Substitutions in a nanobody against a Vibrio nucleotidyltransferase domain-containing protein

Target sequence: MLNQTRGLDKDGFIENLYSHKNIAPEFQEVVSAVIDSLLSGLPNQIDGIYLYGSVPRGTAVVGRSDLDVSIVLNTPIGQKEKRLFQHLYDTIPKAYPQVSKLDIDPGFLSEVLQPQEKFHWQFWLKHCCCCIWGNDLSIDFPRYKPSSEIAQALNGDLSTFLDQMSLICSSQTGHLAKRHFAFQ

Starting nanobody, numbered sequentially: QVQLVESGGGLVQAGGSLRLSCAASGRTYGLSAMGWFRQAPGKEREFVAVVYGSDGDTDYAHSVKGRFTISRDNAKNTVYLQMNSLKPEDTAVYYCAVNRSPLWYTPLTYWGQGTQVTVSS

Here is the predicted structure of the unmutated complex.
Amino acid sequence: MLNQTRGLDKDGFIENLYSHKNIAPEFQEVVSAVIDSLLSGLPNQIDGIYLYGSVPRGTAVVGRSDLDVSIVLNTPIGQKEKRLFQHLYDTIPKAYPQVSKLDIDPGFLSEVLQPQEKFHWQFWLKHCCCCIWGNDLSIDFPRYKPSSEIAQALNGDLSTFLDQMSLICSSQTGHLAKRHFAFQ
Amino acid sequence: QVQLVESGGGLVQAGGSLRLSCAASGRTYGLSAMGWFRQAPGKEREFVAVVYGSDGDTDYAHSVKGRFTISRDNAKNTVYLQMNSLKPEDTAVYYCAVNRSPLWYTPLTYWGQGTQVTVSS
Repeated sequence: MLNQTRGLDKDGFIENLYSHKNIAPEFQEVVSAVIDSLLSGLPNQIDGIYLYGSVPRGTAVVGRSDLDVSIVLNTPIGQKEKRLFQHLYDTIPKAYPQVSKLDIDPGFLSEVLQPQEKFHWQFWLKHCCCCIWGNDLSIDFPRYKPSSEIAQALNGDLSTFLDQMSLICSSQTGHLAKRHFAFQ
Repeated sequence: QVQLVESGGGLVQAGGSLRLSCAASGRTYGLSAMGWFRQAPGKEREFVAVVYGSDGDTDYAHSVKGRFTISRDNAKNTVYLQMNSLKPEDTAVYYCAVNRSPLWYTPLTYWGQGTQVTVSS
């Protein structure tokens, strides 16, 4: 009983509670605008765009929640890309006040697919995100069960992470988990 | 660019069945949604069914739920629409559609040229 409420399915695999179907109508315009801005600013460079956090979980609060994006590029992330992201951080929340800020966490495709990212980028994309444009890399990743490798990647706090995934809570839950993965 | 080739339309009596197929070719990576829309004479194009690549989940318009079944074959980049218990009001041009986003409200949908389905009483 207790383990079934910790973000695990009945077979012990970690669930993904994030879906494009959970995006409330109030956020659809800003999500569409971010997709359009990224594609226009990075022509032919984007492998896939993903949402995490409260918006794809269905718990976003208008005017208070962040829009949280992971993006996988097929080119390295350099100063040109970082300047585009900074421009969007400045302009999107002003144009779309339903979100309090925009966060973009970029990855380079060849690095994302490396074996040492199995419990980092690959776990992240499989269980903490939903794909909203392009190539959904997570389709090819296996489902994960709790393990010492995941616990180590989460800085030893797997139980807290699974509890946060299984509860309806603030928009910051996915961001916190991503911060642990992204800075390893 | 994505090219869509539709087949399987035609004339059928009410109560009959048809199976539509749509094969995608070209740059087919990342097709997150494959689906069908239809347009009857004098009406706006309306959603019929979608199947998602990420989890194989499906959605249907209320008017076809229980009668139509959508499926996809990812190896062939092909989407199918099995239409059973057809009614005269199902008469329309059926359009295959694909999008690299599961969000149909984005402007990046690719469309087929359409295939006519006619259901006679």

None of these nanobodies has been made or assayed; all structures and binding effects are predictions.

What does R100Y/W104P do to the starting design? In CDR3, R100 lies against target W133 and shares a backbone hydrogen bond with target G134, while W104 has no lasting contact.

Prediction: The pair is predicted to stabilize the complex and becomes the incumbent, the best design so far. Y100 keeps arginine's contacts, perhaps with a better aromatic fit against W133, and P104 stays clear of the target. Binder Y29 gains hydrogen bonds to target D47 and N135, while binder S32 loses its bond to G134, and binder Y52 and D59 release target K21. Neither substitution can be credited alone.

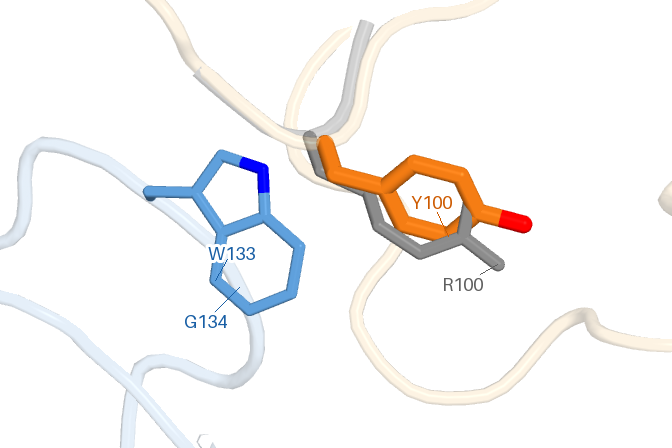
R100Y beside target W133 and G134, with the old side chain gray, the new one orange and target residues blue. Dashes in these pictures mark polar contacts in a single prediction; the description keeps to bonds found in a majority of the models.

How does G30T/T106V compare with this incumbent? G30, in CDR1, only grazes target G134 and N135, and T106, in CDR3, brushes target S32 and I35.

Prediction: This design is expected to enhance affinity greatly and takes over as incumbent, carrying R100Y/W104P with it. T30 hydrogen-bonds through its backbone to target G134 and N135 and also bonds to the backbone of D136. V106, nonpolar where threonine had a hydroxyl, settles against target I35. Binder Y29 trades its hydrogen bonds for contact with W133 and G134, and Y52 regains K21. A better-anchored CDR1 and a better hydrophobic match could both contribute.

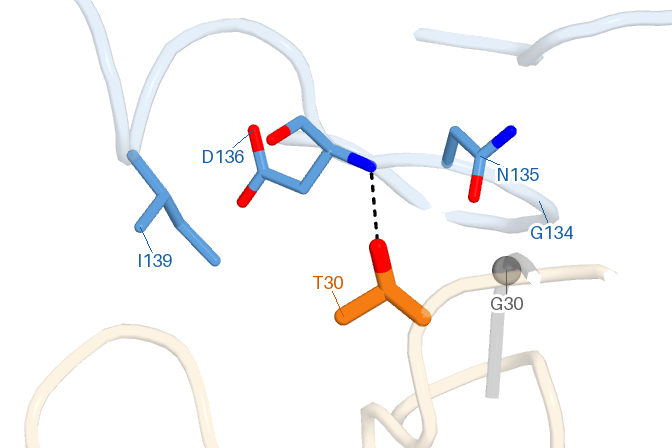
G30T with target G134, N135, D136 and I139.

What follows from Y52V/P107I? Y52, in CDR2, rests against target H20 and K21; P107, in CDR3, skims target S32.

Prediction: The calculation strongly disfavors it. Neither new residue holds a contact, and the nanobody shifts, losing the salt bridge from its D57 to target K21 despite forming another from R27 to target D47. Valine is probably too short to replace the tyrosine ring, though losing proline may also matter.

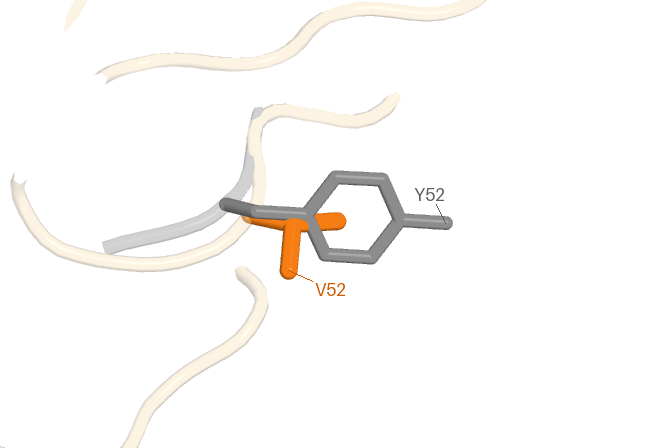
Y52V, with the old binder laid onto the new pose and no target residue near enough to draw.

And Y105W/P107A? In CDR3, Y105 leans on target Q28 and hydrogen-bonds through its backbone to target S32, which P107 lightly touches.

Prediction: The nanobody is predicted to bind much more weakly. W105 reaches target I23 and Q28 but loses the bond to S32, and A107 makes no steady contact. Binder L31 gains contacts along target C131 to G134, yet T30 loses its G134 bond and Y52 leaves H20 and K21. A larger ring or a looser loop may disturb the wider fit.

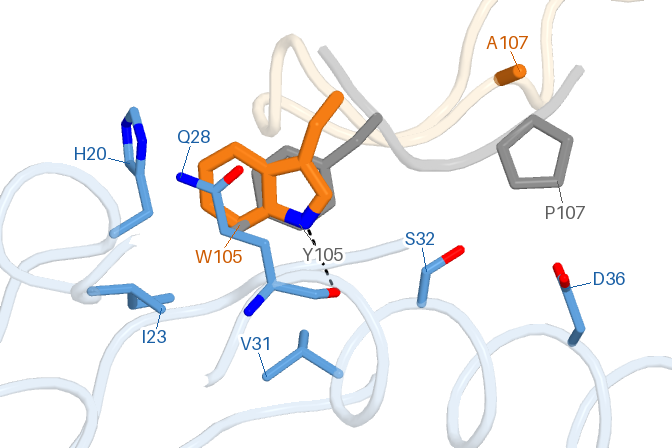
Y105W/P107A among target H20, I23, Q28, V31, S32 and D36.

What is the effect of T30H/L103M? T30 bonds along the target's G134 to D136 loop, and L103, in CDR3, nestles among target H20, I23 and I132.

Prediction: A large loss of affinity is expected. The nanobody cannot be placed reliably, so its contacts are unknown. Histidine may be too bulky for the loop, or flexible methionine may fill the hydrophobic patch less well than leucine.

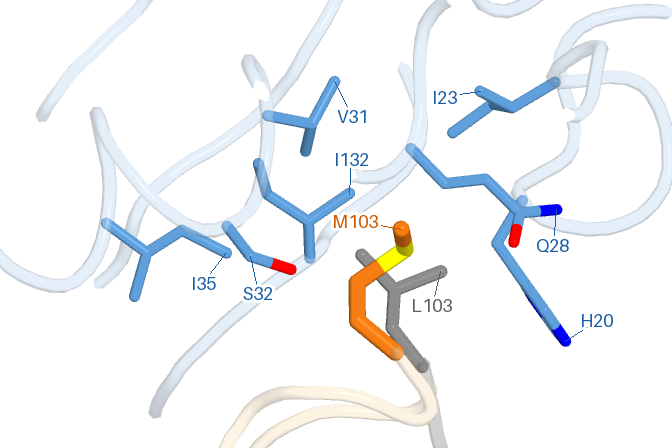
L103M with target H20, I23, Q28, V31, S32, I35 and I132.

How does T30G/Y100R fare? It restores the starting residues where T30 holds target G134 to D136 and Y100 meets target W133 and G134.

Prediction: The reversion is predicted to destabilize the complex substantially. In a shifted pose, G30 only brushes the loop, and binder Y29 leaves W133 and G134. R100 keeps tyrosine's contacts and adds a hydrogen bond to N135. This suggests that T30, Y100 or both matter, since the retained P104 and V106 do not sustain the incumbent's advantage.

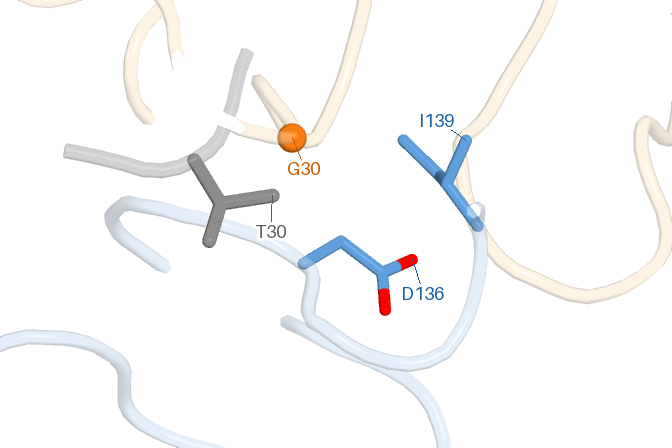
T30G near target D136 and I139, with the old binder laid onto the new pose.

What happens with L103E/P107A? L103 sits among target H20, I23 and I132, and P107 is at the edge of target S32.

Prediction: It is heavily disfavored by the calculation, and the nanobody docks differently. E103 merely grazes H20, while A107 forms backbone hydrogen bonds with target I132 and G134. Burying a carboxylate between isoleucines is costly, which plausibly drives the rearrangement.

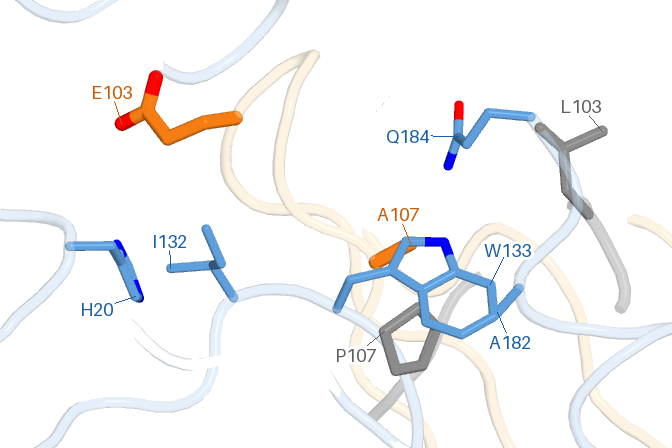
L103E/P107A with target H20, I132, W133, A182 and Q184, the old binder laid onto the new pose.

What does Y29F/Y100R do? Y29, in CDR1, lies across target W133, G134 and N135, and Y100 also contacts W133 and G134.

Prediction: Much weaker binding is predicted, and no dependable pose emerges. Phenylalanine removes only a hydroxyl that has no steady hydrogen bond to the target in the incumbent. Losing the ring at 100 may therefore be the larger change, but the effects are not separated.

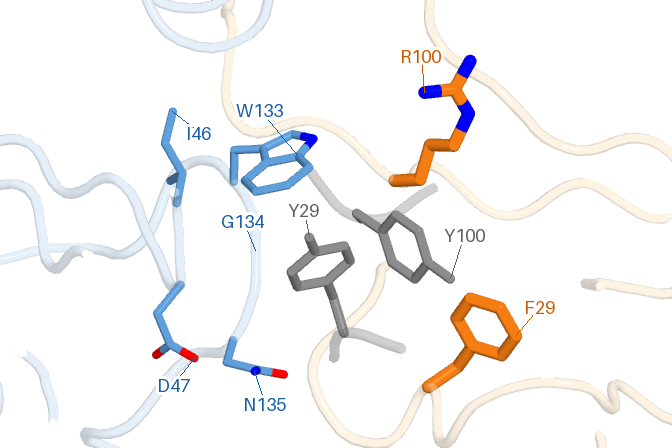
Y29F/Y100R with target I46, D47, W133, G134 and N135, the variant laid onto the earlier design's pose.

What about Y29M/Y105S? Y29 covers target W133 to N135, while Y105 meets target Q28 and S32.

Prediction: The pair is expected to reduce affinity sharply. The binding arrangement is too uncertain to read. Both positions lose an aromatic ring, so a loss of broad packing surface is a reasonable guess.

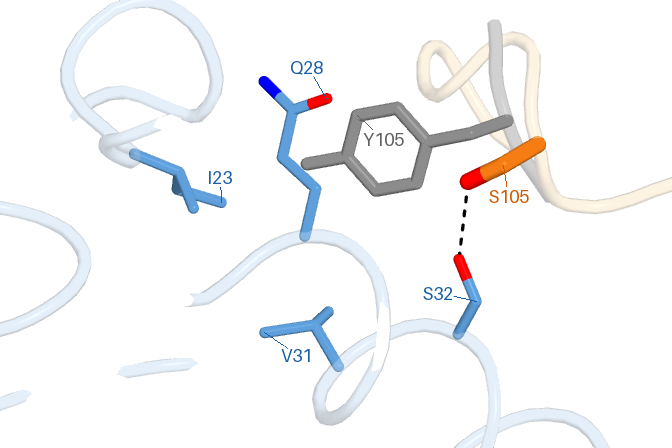
Y105S with target I23, Q28, V31 and S32.

How does Y29K/Y100F compare? Both tyrosines lie against target W133 and contact G134.

Prediction: The complex is predicted to be far less stable. K29 leaves that surface for a salt bridge with target D140, while F100 preserves tyrosine's contacts. Binder T30 loses its G134 bond, and Y52 comes off target H20 and K21. A peripheral charge pair seems to be poor compensation.

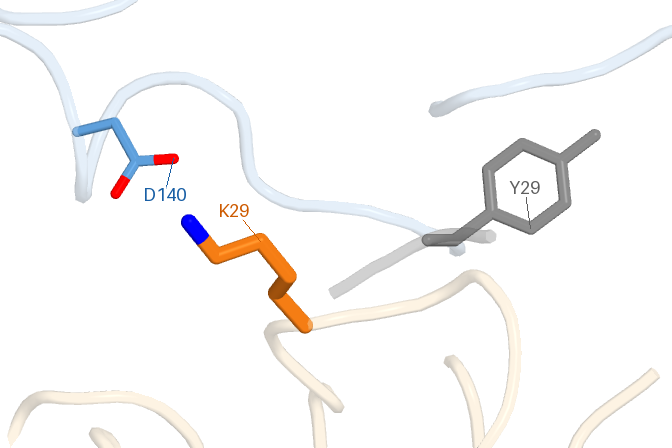
Y29K and target D140, with the old binder laid onto the new pose.

What comes of Y29V/Y105T? Y29 spans target W133 to N135, and Y105 lies beside target Q28 and S32.

Prediction: The calculation finds this design far less favorable and gives no trustworthy placement. Short, branched side chains probably cannot cover the surfaces that the tyrosines reach, although either substitution could dominate.

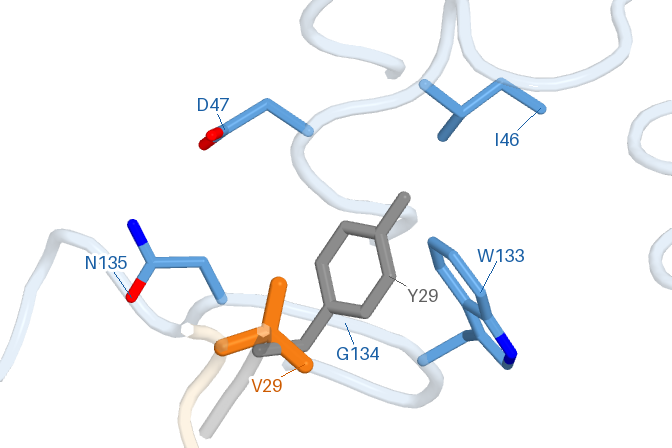
Y29V with target I46, D47, W133, G134 and N135.

And Y100F/P107H? Y100 contacts target W133 and bonds to G134; P107 just reaches target S32.

Prediction: Affinity is expected to fall considerably. F100 retains the local contacts, but H107 finds no steady partner and the pose moves. Binder L31 meets target C131 to W133, while T30 loses its G134 bond and Y52 loses H20 and K21. Proline may help shape CDR3, or the hydroxyl at 100 may matter in a way the contacts do not show.

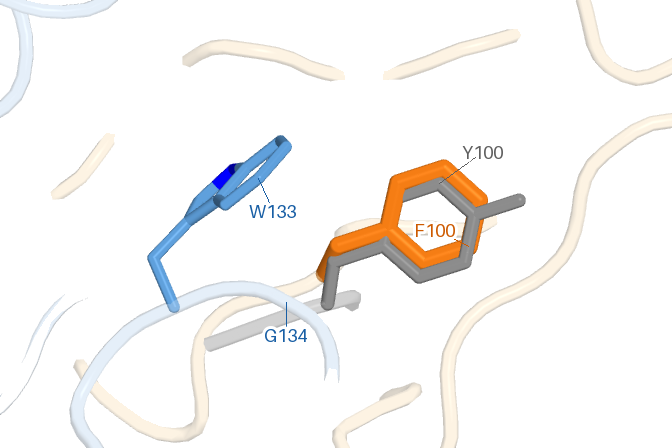
Y100F beside target W133 and G134.

What is the result of T58Y/Y100L? T58, in CDR2, lightly touches target K21, and Y100 sits against target W133 and G134.

Prediction: This nanobody is predicted to bind far more weakly. Y58 makes no lasting contact, whereas L100 keeps both the W133 contact and the backbone bond. The pose slips, again costing T30 its G134 bond and Y52 its hold on H20 and K21. Keeping the local contacts at 100 is apparently not enough to preserve the fit.

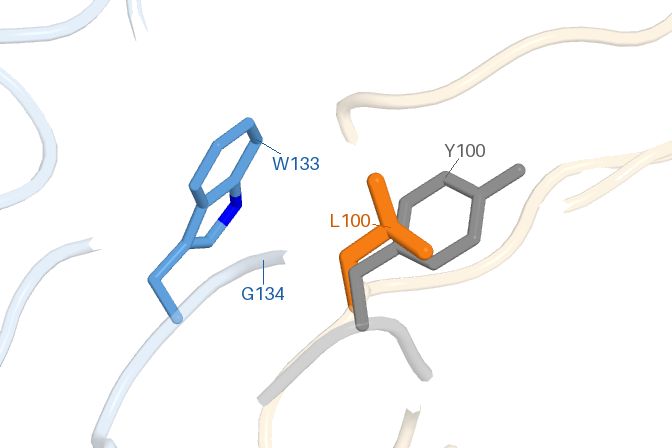
Y100L beside target W133 and G134.

How does T30I/Y105F fare? T30 hydrogen-bonds along target G134 to D136, and Y105 contacts target Q28 and S32.

Prediction: It is strongly disfavored by the calculation, with the pose left unresolved. Each substitution removes a hydroxyl. Isoleucine keeps threonine's branching but cannot donate a side-chain hydrogen bond to the D136 backbone, which offers a possible explanation.

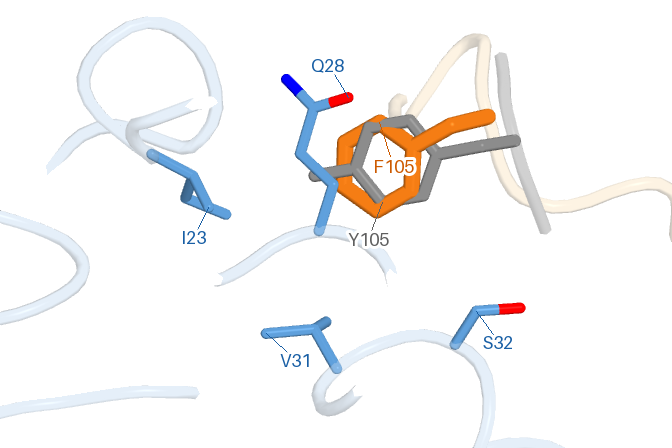
Y105F with target I23, Q28, V31 and S32.

What does S32K/S101G do? Binder S32, in CDR1, grazes target G134. S101, in CDR3, touches target W133 and hydrogen-bonds to the backbone of I132.

Prediction: Marked destabilization of the complex is predicted, and no reliable contacts can be assigned. Glycine gives up serine's hydroxyl and adds flexibility, while a long, charged lysine may crowd the target loop.

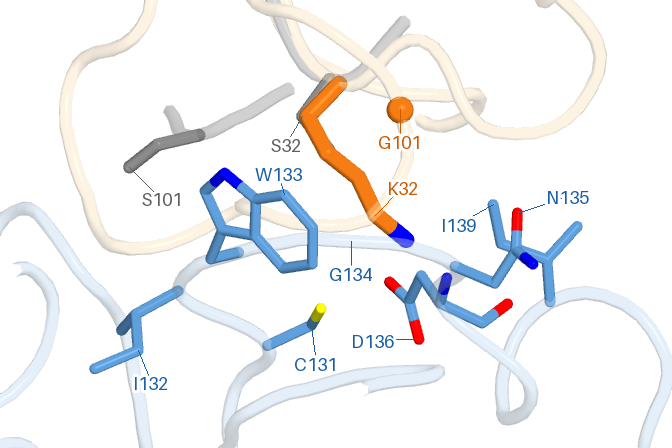
S32K/S101G with target C131 to D136 and I139, the variant laid onto the earlier design's pose.

What follows from P102T/Y105N? P102, in CDR3, fits against target H20, C131 and I132, while Y105 meets target Q28 and S32.

Prediction: The substitutions are expected to reduce affinity greatly. The modelled placement is uncertain, but exchanging a rigid proline and an aromatic ring for small polar residues could weaken both the loop's shape and its packing.

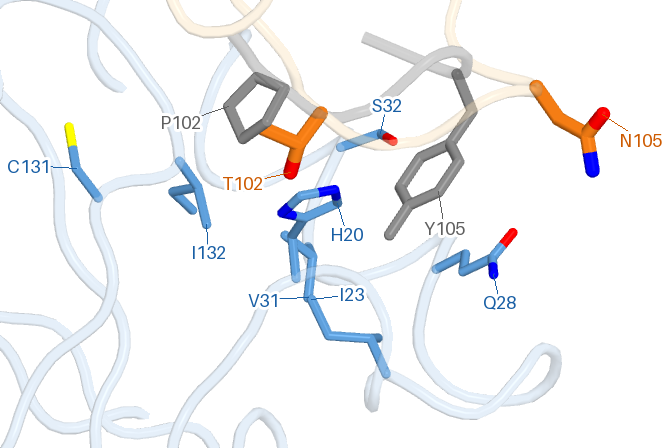
P102T/Y105N with target H20, I23, Q28, V31, S32, C131 and I132.

What happens with G53W/P107L? G53, in CDR2, brushes target I139, and P107 brushes target S32.

Prediction: Binding is predicted to be much weaker. Neither larger side chain finds a steady contact. Binder R27 pairs with target D47, but Y52 loses H20 and K21, and D57 loses its salt bridge. Tryptophan may distort CDR2 where glycine fitted, although every design that replaces P107 also fares poorly.

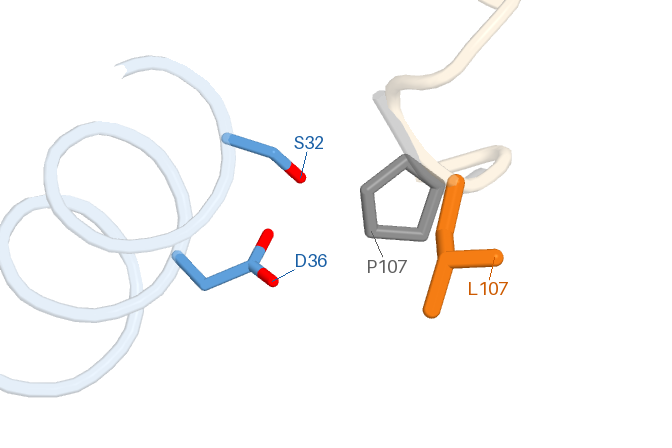
P107L near target S32 and D36.

The best design overall is R100Y/W104P with G30T/T106V. It is predicted to bind much more tightly than the starting nanobody, and its modelled interface is moderately confident.

Final sequence: QVQLVESGGGLVQAGGSLRLSCAASGRTYTLSAMGWFRQAPGKEREFVAVVYGSDGDTDYAHSVKGRFTISRDNAKNTVYLQMNSLKPEDTAVYYCAVNYSPLPYVPLTYWGQGTQVTVSS

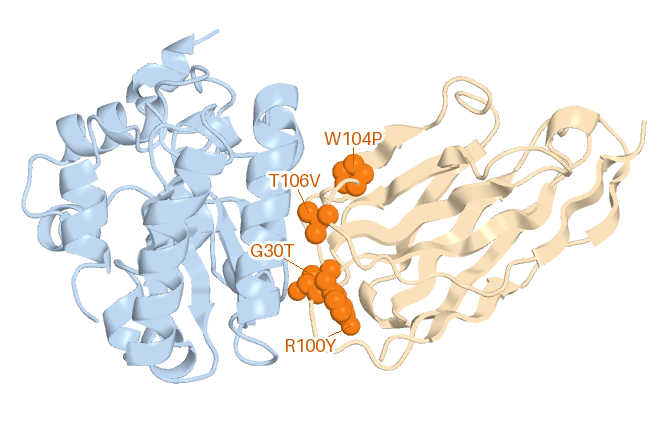
The final complex, with the target pale blue, the binder pale orange and side chains that differ from the start as orange spheres.

What does this target want from a binder? Substitutions always came in pairs, so preferences at single positions are inferences. The predictions favor a firm hold on the target's I132 to D136 stretch: tyrosines at binder 29 and 100 against W133, and small hydroxyl-bearing residues, T30 and S101, bonding to the target backbone.

They also favor compact nonpolar side chains in CDR3, with P102 and L103 against target H20 and I132 and V106 against target I35. Y105 adds an aromatic surface beside target Q28. In CDR2, Y52 covers target H20 and K21, and D57 supplies a negative charge for K21. P104 and P107 touch little or nothing but may help shape their loop.

The predictions argue against charge at 103, replacing the interface tyrosines, and added bulk at 30 or at marginal positions such as 53, 58 and 107. New contacts are a poor trade when they come with the loss of T30's bond to target G134 or CDR2's hold on target H20 and K21.